# A nanobody against a Clostridium DUF6155 family protein

The starting design is a 117-residue nanobody (VHH) that sits against a patch of helix and loops on its target, a DUF6155 family protein from Clostridium.

Target sequence: MNSKYIKYIDSIKGEELRLEIIELINLFPEVREYYDLRIDPELEKSMLERYKQVIKNEFFPEKEDVKMRYSVVSETIIDFQRRALIPDNSIELMLYYVEIALDFTKLYGDIGEKFYISVEATFNKALNYIFKKGLERKFYSKVKELLNRTSYVEGEFQENMVEIFCKYFDL

Starting nanobody: QVQLQESGGGLVQPGGSLRLSCAASGSISSSYNVGWYRQAPGKQREPVAISQGNGRTNYAEPVKGRFTISRDNAQNKVYLQMNSLKPEDTAVYYCWLLDQEKATLSWGQGTQVTVSS

This is the structural model for those sequences.
């Protein structure tokens, strides 16, 4: 954080600071959402479902052609994780992408290297976050299910996914 | 945008054959994945056959040995030869085309296949 902003904030009296925060809430929807989640944590579940839909639409849109924009997937996950207060929901979003990707390749075959690198990176990110938060027991069954589903994909993908799994879990 | 139109569906007796055809409005690159999926009423889409850009073909287990996918890139067509048809094969059949580089997937309106005595 730039020190000029810290100096400005430190110069504001408590009541003035309160009014400044209220003004930010009134002006900016993103600031409003920040406080909404702190006031009502149940809203994070709704947010999770909206973010899942963004990822789903990249691969299974209702009315448009498939886009498969990996930057959109990555940005969606990063943005959710930055905003979310409950680690379980961020993990669920990351594993949801892995699940969507497996569904897609089952229908349409081998997509290519960029696709598998994206899925492997996201799987690793999810498992690392599970480990850091001590959530292995909660997510073991789901992670193992997804790993088993990689067996129908030809090539090195399954081997890479097993290698990632073994960093964080015992077989 | 590539548009796809399936044809060749219809009513056939068990043990019979049908050949589905899929006409594309644009060029089918040899690098594209092309294929067929089917959907019966109240059921999810299921894969049928895939012709991959790398030259490999894949068949769903229920159709192995009975169905053959082929493609004629010069005529912008994809085919599904269906032999030894069973009542379980009754569904709407959809062809699709995936351009992996442009990240575009196109599919058609489907053609009904009904296998019944």
């Amino acid at each position: 954080m730039n020190s000029k902003y810290i100096k400005y904030i430190d110069s504001i009296k408590g009541e003035e600071l309160r009014l400044e925060i209220i003004e930010l809430i009134n002006l900016f929807p993103e600031v409003r959402e920040y406080y909404d989640l702190r006031i009502d944590p149940e809203l994070e579940k709704s947010m999770l479902e909206r973010y899942k839909q963004v990822i789903k639409n990249e691969f299974f849109p209702e009315k448009e052609d498939v886009k498969m924009r990996y930057s959109v997937v990555s940005e969606t996950i990063i943005d959710f994780q930055r905003r979310a207060l409950i680690p379980d929901n961020s993990i669920e979003l990351m594993l949801y992408y892995v699940e969507i990707a497996l569904d897609f390749t089952k229908l349409y075959g081998d997509i290519g290297e960029k696709f598998y690198i994206s899925v492997e990176a996201t799987f690793n990110k999810a498992l690392n976050y599970i480990f850091k938060k001590g959530l292995e027991r909660k997510f073991y069954s789901k992670v193992k299910e997804l790993l088993n589903r990689t067996s129908y994909v030809e090539g090195e993908f399954q081997e890479n996914m097993v290698e990632i799994f073994c960093k964080y879990f015992d077989l | 945008q590539v548009q796809l139109q399936e044809s060749g569906g219809g009513l056939v007796q068990p043990g019979g054959s049908l050949r589905l055809s899929c006409a594309a409005s644009g060029s089918i690159s040899s690098s594209y994945n092309v294929g067929w999926y089917r959907q019966a009423p109240g059921k999810q889409r299921e894969p049928v056959a895939i012709s991959q850009g790398n030259g490999r073909t894949n068949y769903a287990e229920p159709v192995k040995g009975r169905f053959t996918i082929s493609r004629d890139n010069a005529q912008n067509k994809v085919y599904l030869q269906m032999n030894s048809l069973k009542p379980e094969d009754t569904a709407v059949y959809y062809c699709w085309l995936l351009d992996q580089e442009k990240a575009t997937l196109s599919w058609g309106q489907g053609t009904q296949v009904t296998v019944s005595s």

Numbering runs sequentially along each chain, not by an antibody scheme. The binder's Ile50, Trp96 and Leu105 gather around target Tyr108, to which binder Arg45 makes a hydrogen bond. Binder Asn33 and Gln52 hold the nearby target backbone, the CDR3 loop lies against target Val66, Met68 and Ile111, and binder Arg56 pairs with target Glu154.

All structures here are computed, and changes in binding are judged by how a prediction model scores the interface, without laboratory measurement. Each step makes one mutation in the baseline, the best binder so far.

## CDR1 and CDR2 beside the target's tyrosine

Binder Asn33, in CDR1, hydrogen-bonds to the backbone of target Tyr108 and Asp110. What does Asn33→Ile do?

Predicted affinity decreases sharply, and the starting design remains the baseline. The variant cannot be placed reliably on the target. Isoleucine has no polar side-chain atoms, so the loss of those hydrogen bonds is a likely cause.

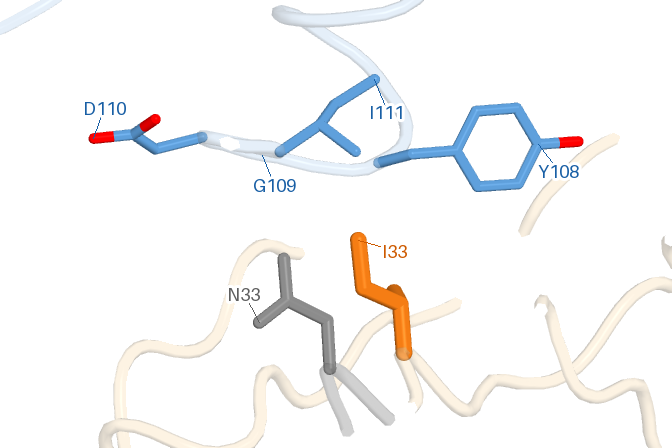
Asn33→Ile near target Tyr108, Gly109, Asp110 and Ile111, with the old side chain gray, the new one orange and target residues blue. Only one of the repeated predictions is pictured each time, with dashes for its possible hydrogen bonds; a bond that most other predictions lack is treated as absent in the text.

In CDR2, binder Ile50 rests against target Tyr108. How does Ile50→Phe fare?

It ranks about the same and is not kept. The ring spreads over target Leu107, Tyr108 and Gly109, and CDR3 gains contacts with target Asp110 and Ile111, but binder Arg45 loses its hydrogen bond. The gains and the loss may cancel.

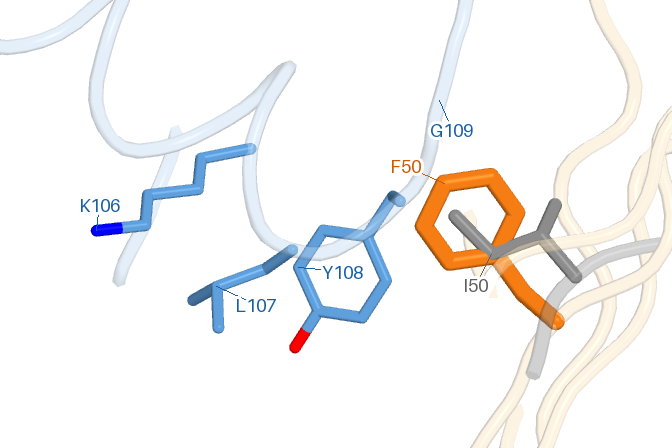
Ile50→Phe beside target Lys106, Leu107, Tyr108 and Gly109.

## The leucines of CDR3

What follows from Leu105→Val, where the binder's leucine lies against target Val66 and Tyr108?

Predicted affinity holds steady, and leucine stays. Valine keeps both partners and adds target Phe104. Binder Tyr37, Leu98 and Trp107 gain packing, while the Arg45 hydrogen bond disappears. Either aliphatic side chain seems to suit this nonpolar patch.

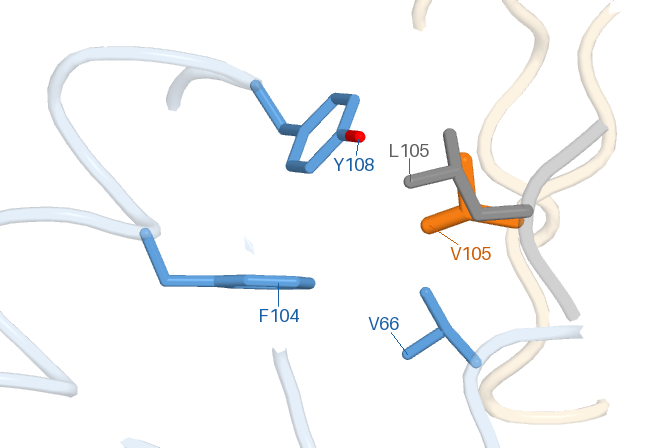
Leu105→Val with target Val66, Phe104 and Tyr108.

Binder Leu98 only grazes target Met68, Tyr108 and Ile111. What happens with Leu98→Asn?

The variant is a far poorer predicted binder and is dropped. Its placement is too uncertain for contacts to be read. The leucine's light contacts do not explain so large an effect, though a polar amide may sit badly in these largely nonpolar surroundings.

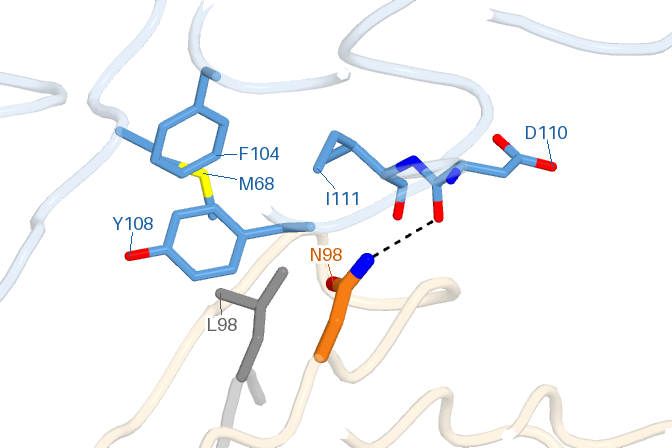
Leu98→Asn among target Met68, Phe104, Tyr108, Asp110 and Ile111.

## Loop positions outside the contact patch

Binder Gly53, in CDR2, has no lasting contact with the target. Where does Gly53→Ser rank?

It comes out level with the baseline, which stands. Serine finds no steady partner either. Binder Leu98 now meets target Ile111 and binder Gln100 bonds to the backbone of target Asp110, without evident benefit.

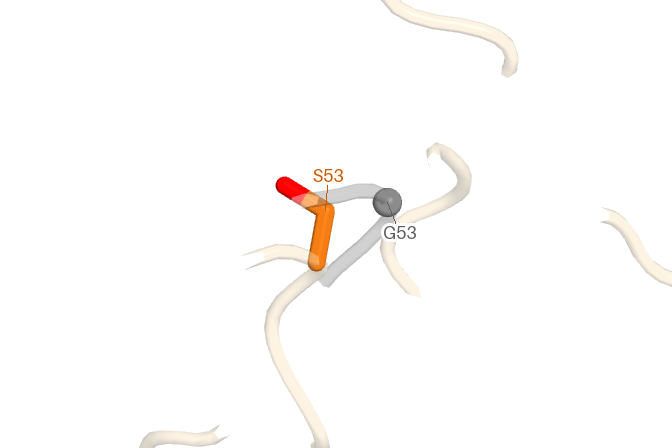
Gly53→Ser, with no target residue near enough to draw.

What comes of Ser106→Ala, at a binder CDR3 position that also lacks a steady target contact?

Predicted binding is essentially unchanged, so serine is retained. Alanine likewise stays out of the interface, although binder Pro47 picks up target Lys106. The hydroxyl appears dispensable.

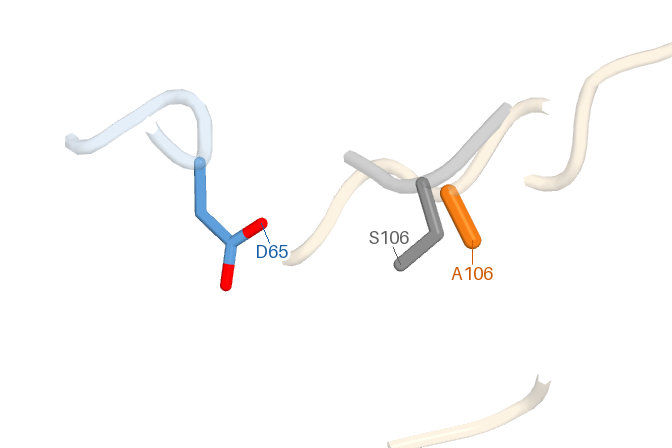
Ser106→Ala near target Asp65.

## Around the target's Tyr108, Asp110 and Glu154

Binder Trp96, at the base of CDR3, presses against target Tyr108. How does Trp96→Tyr compare?

The two are about equal by the score, and tryptophan stays. Tyrosine keeps the packing and hydrogen-bonds to the backbone of target Leu107 and Tyr108, while binder Tyr37 and Pro47 add contacts. The new bonds may only compensate for a smaller ring.

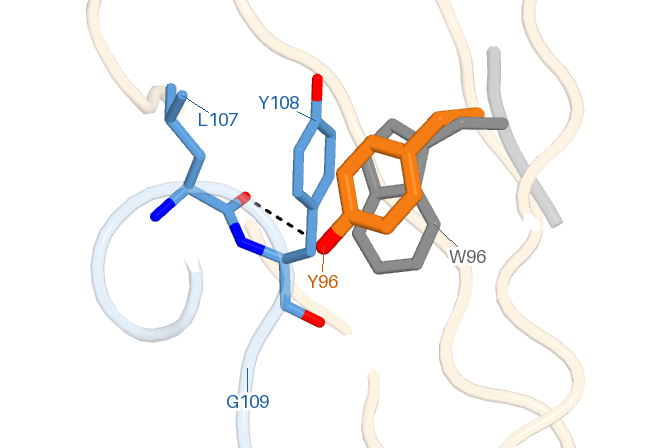
Trp96→Tyr beside target Leu107, Tyr108 and Gly109.

In CDR2, binder Arg56 lies against target Glu154 and forms a salt bridge with it. What is the effect of Arg56→His?

The ranking hardly moves, and the mutation is set aside. Histidine hydrogen-bonds to the glutamate instead, and binder Gln1 gains a hydrogen bond to target Asp65. The charge pair seems replaceable.

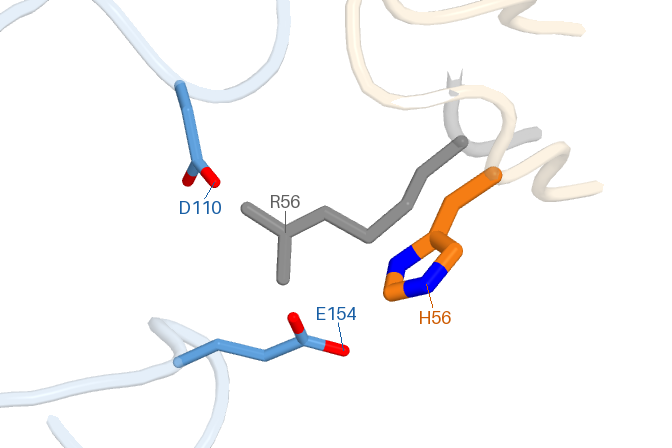
Arg56→His with target Asp110 and Glu154.

Binder Gln100, in CDR3, leans on target Ile111. What does Gln100→Phe bring?

Predicted affinity stays about where it was, and the baseline keeps glutamine. Phenylalanine touches the same isoleucine and nothing new, suggesting that extra nonpolar surface has little to engage here.

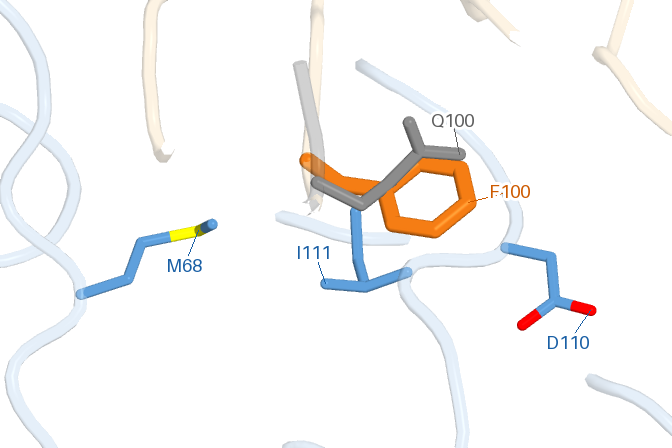
Gln100→Phe near target Met68, Asp110 and Ile111.

How does the design respond to Asn33→Trp, which replaces the CDR1 amide bonded to the backbone of target Tyr108 and Asp110?

This mutation is predicted to weaken binding greatly and is discarded. No trustworthy arrangement of the complex emerges. Isoleucine and tryptophan differ widely in size, yet neither can reproduce the amide's hydrogen bonding, which probably accounts for both results.

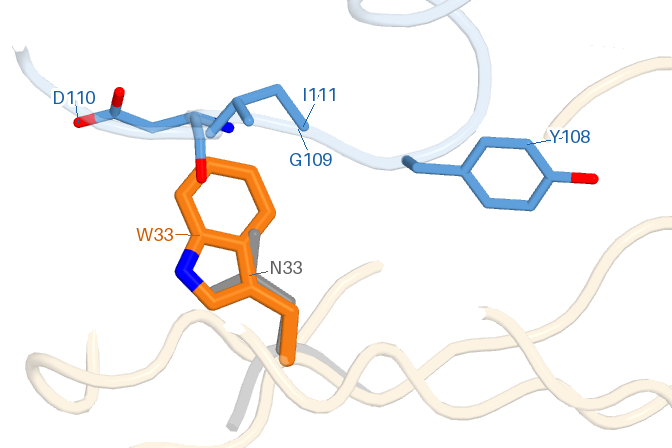
Asn33→Trp laid onto the baseline's pose, with target Tyr108, Gly109, Asp110 and Ile111.

Arg56→Thr puts a short, neutral side chain where the binder's CDR2 pairs with target Glu154. What is the result?

It roughly ties with the baseline and is not adopted. Threonine makes no steady target contact, so the salt bridge apparently contributes little, as is common for charge pairs exposed to water.

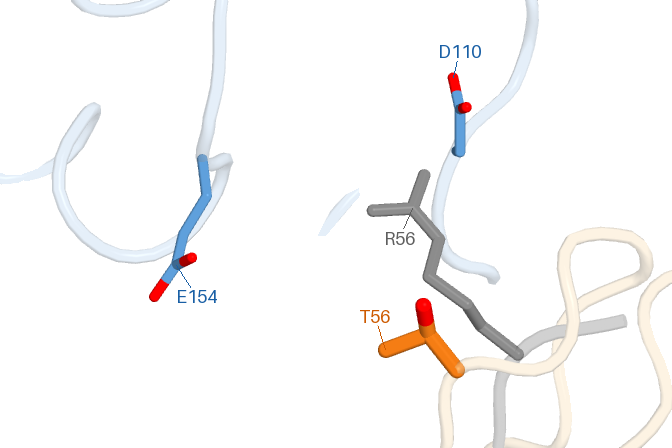
Arg56→Thr near target Asp110 and Glu154.

## CDR3 near the target's Met68 and Ile111

Binder Ala103 sits against target Met68. What happens with Ala103→Gln?

Predicted affinity increases, and this variant becomes the baseline. Glutamine trades the methionine contact for hydrogen bonds to target Tyr70 and the backbone of target Ile111. Binder Tyr37, Pro47 and Leu98 also gain packing, on target Tyr108, Lys106 and Ile111 respectively. The longer side chain probably helps by reaching polar groups that a methyl cannot use.

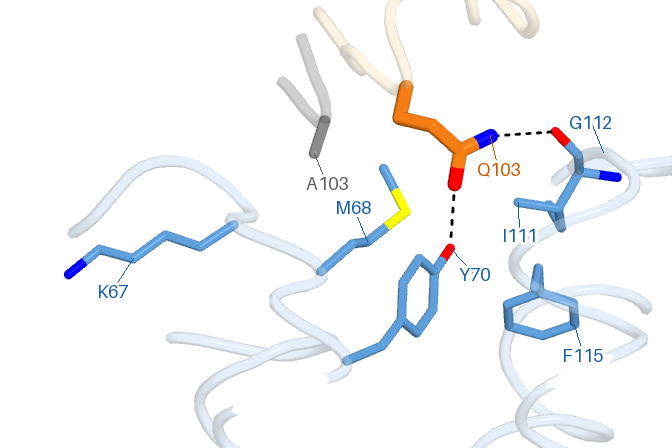
Ala103→Gln among target Met68, Tyr70, Ile111, Gly112 and Phe115.

In this baseline, binder Leu98 nestles against target Ile111. How does Leu98→Ile rank?

It ranks worse, so leucine stays. Isoleucine contacts target Tyr108 instead. Binder Asn33 loses its bond to that tyrosine's backbone, and binder Arg45 lets go of target Leu107 and Tyr108. Branching closer to the backbone may disturb these neighbors, and together with the asparagine result this suggests that both shape and nonpolar character matter.

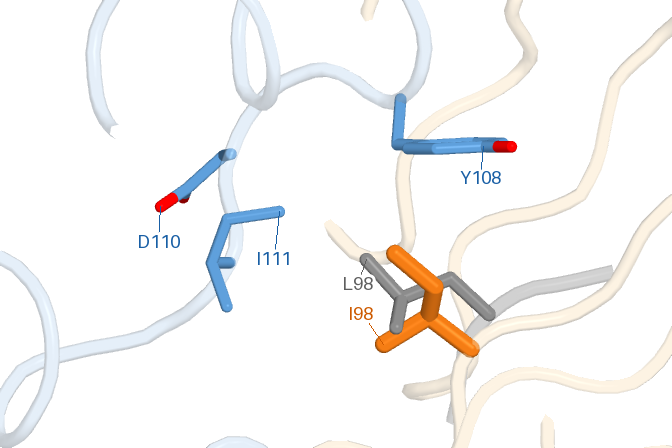
Leu98→Ile with target Tyr108, Asp110 and Ile111.

Binder Gln103 hydrogen-bonds to target Tyr70 and the backbone of target Ile111. What does Gln103→Gly do?

Glycine is inferior by the score, and glutamine is retained. The new residue merely brushes target Lys67 and Met68. Binder Pro47 also parts from target Lys106, and binder Gln100 loses a bond to the backbone of target Asp110. This supports the idea that the amide at position 103 helps anchor CDR3.

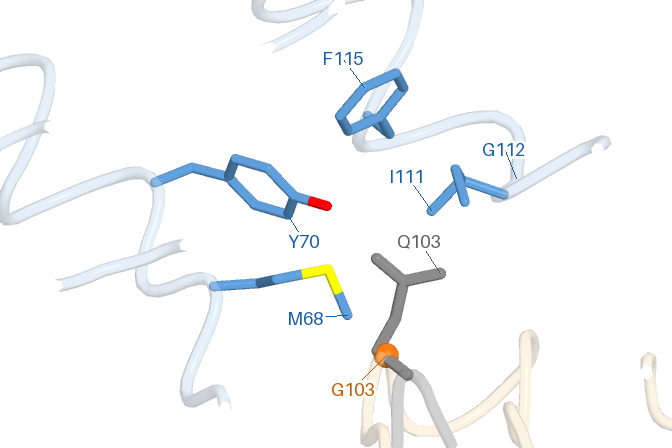
Gln103→Gly near target Met68, Tyr70, Ile111, Gly112 and Phe115.

## CDR2 and CDR3 from the target's tyrosine to its acidic residues

What follows when Ile50→Asn replaces the CDR2 side chain resting on target Tyr108?

The result is a poorer predicted binder, which is not kept. Asparagine loses the tyrosine contact and only skims target Gly109. Since phenylalanine is tolerated in the starting design, the position seems to need nonpolar bulk more than one exact shape.

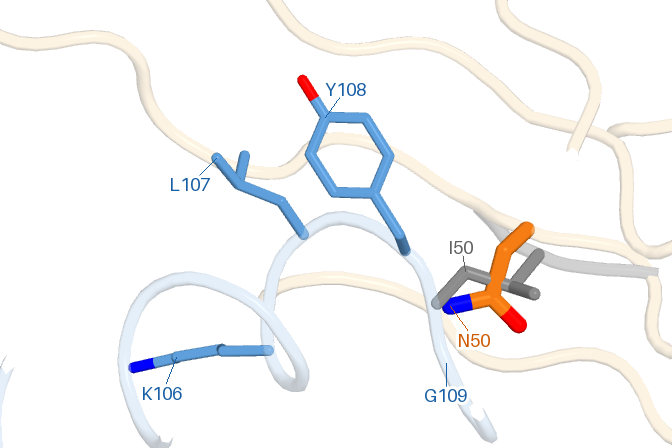
Ile50→Asn beside target Lys106, Leu107, Tyr108 and Gly109.

In the current baseline, binder Gln100 of CDR3 lies against target Asp110 and hydrogen-bonds to its backbone. How does Gln100→Arg fare?

It is predicted to strengthen binding and joins Gln103 in a new baseline. Arginine preserves both contacts and adds a salt bridge to the aspartate. Complementary charge is the likely reason, consistent with neutral phenylalanine giving no gain in an earlier step.

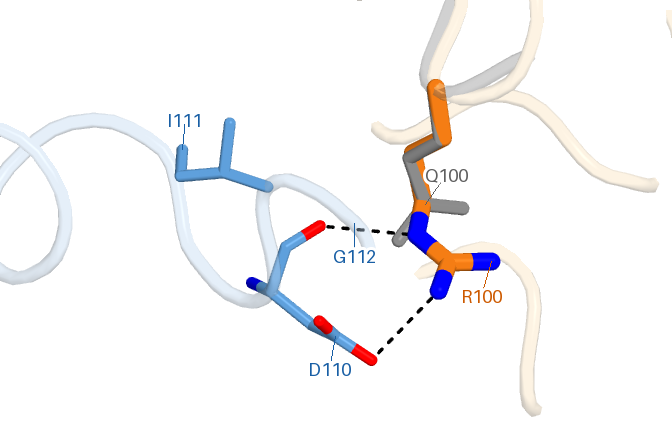
Gln100→Arg with target Asp110, Ile111 and Gly112.

Binder Gln52, in CDR2, also bonds to the backbone of target Asp110. What is the effect of Gln52→Glu?

Predicted affinity shows no clear change, and the baseline stands. Glutamate makes a backbone hydrogen bond too. Both side chains can accept such a bond at a similar reach, which may matter more here than charge.

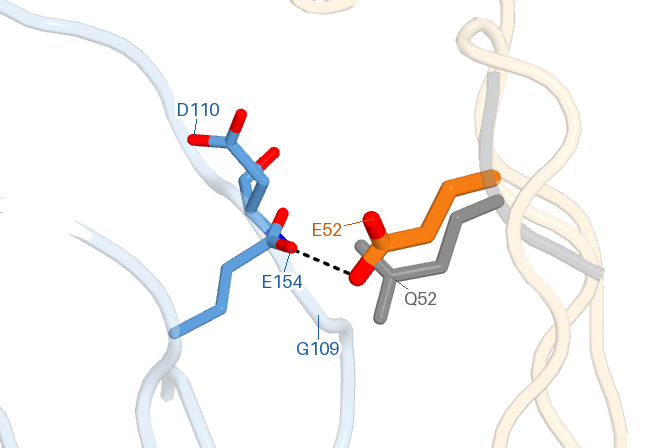
Gln52→Glu near target Gly109, Asp110 and Glu154.

Binder Arg56 still touches target Glu154 and forms a salt bridge with it. Where does Arg56→Lys rank?

It ranks alongside the baseline, so arginine stays. Lysine keeps the salt bridge without the packing. As with histidine and threonine, the prediction seems indifferent to the details of this contact.

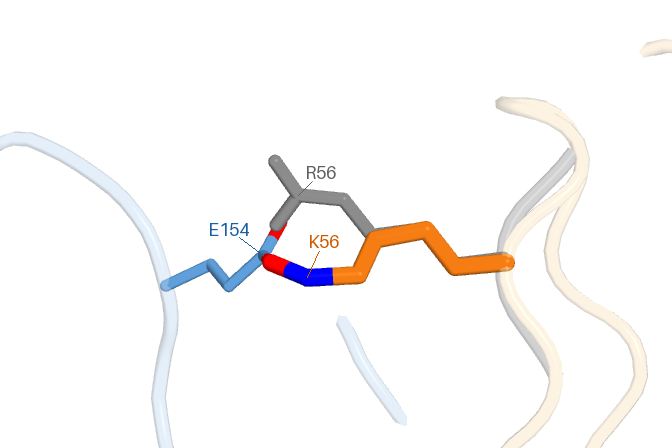
Arg56→Lys beside target Glu154.

## The whole interface

The best design carries Ala103→Gln and Gln100→Arg, both in CDR3. It is a far better predicted binder than the starting design, although its interface is modelled with only moderate confidence.

Final nanobody: QVQLQESGGGLVQPGGSLRLSCAASGSISSSYNVGWYRQAPGKQREPVAISQGNGRTNYAEPVKGRFTISRDNAQNKVYLQMNSLKPEDTAVYYCWLLDREKQTLSWGQGTQVTVSS

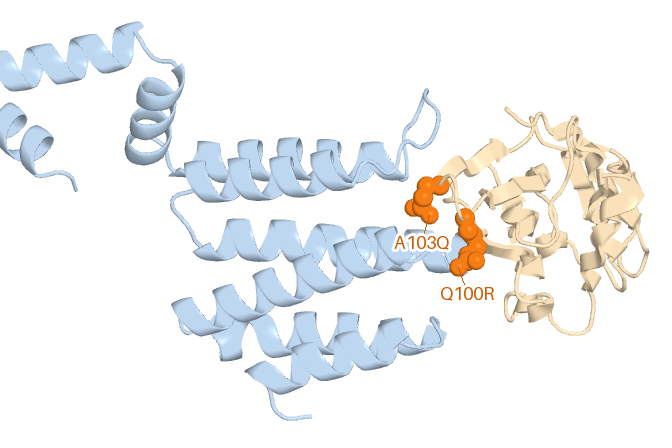
The final complex, with the target pale blue, the binder pale orange and the side chains from Gln100→Arg and Ala103→Gln as orange spheres.

The predictions favor a binder that surrounds target Tyr108 with nonpolar side chains and meets the adjoining loop with polar ones. On the nonpolar side, that means leucine at binder position 98 and a bulky hydrophobic residue at 50, supported by an aromatic ring at 96 and an aliphatic residue at 105. On the polar side, it means asparagine at binder position 33 for the target backbone, glutamine at 103 to link target Tyr70 and Ile111, and arginine at 100 to pair with target Asp110. Binder position 52 accepts glutamine or glutamate, and positions 53, 56 and 106 tolerate the replacements tried.

By the same predictions, the changes to avoid in the binder are hydrophobic replacements for Asn33, a short polar amide at 50 or 98, a beta-branched isoleucine at 98, and removal of the side chain at 103.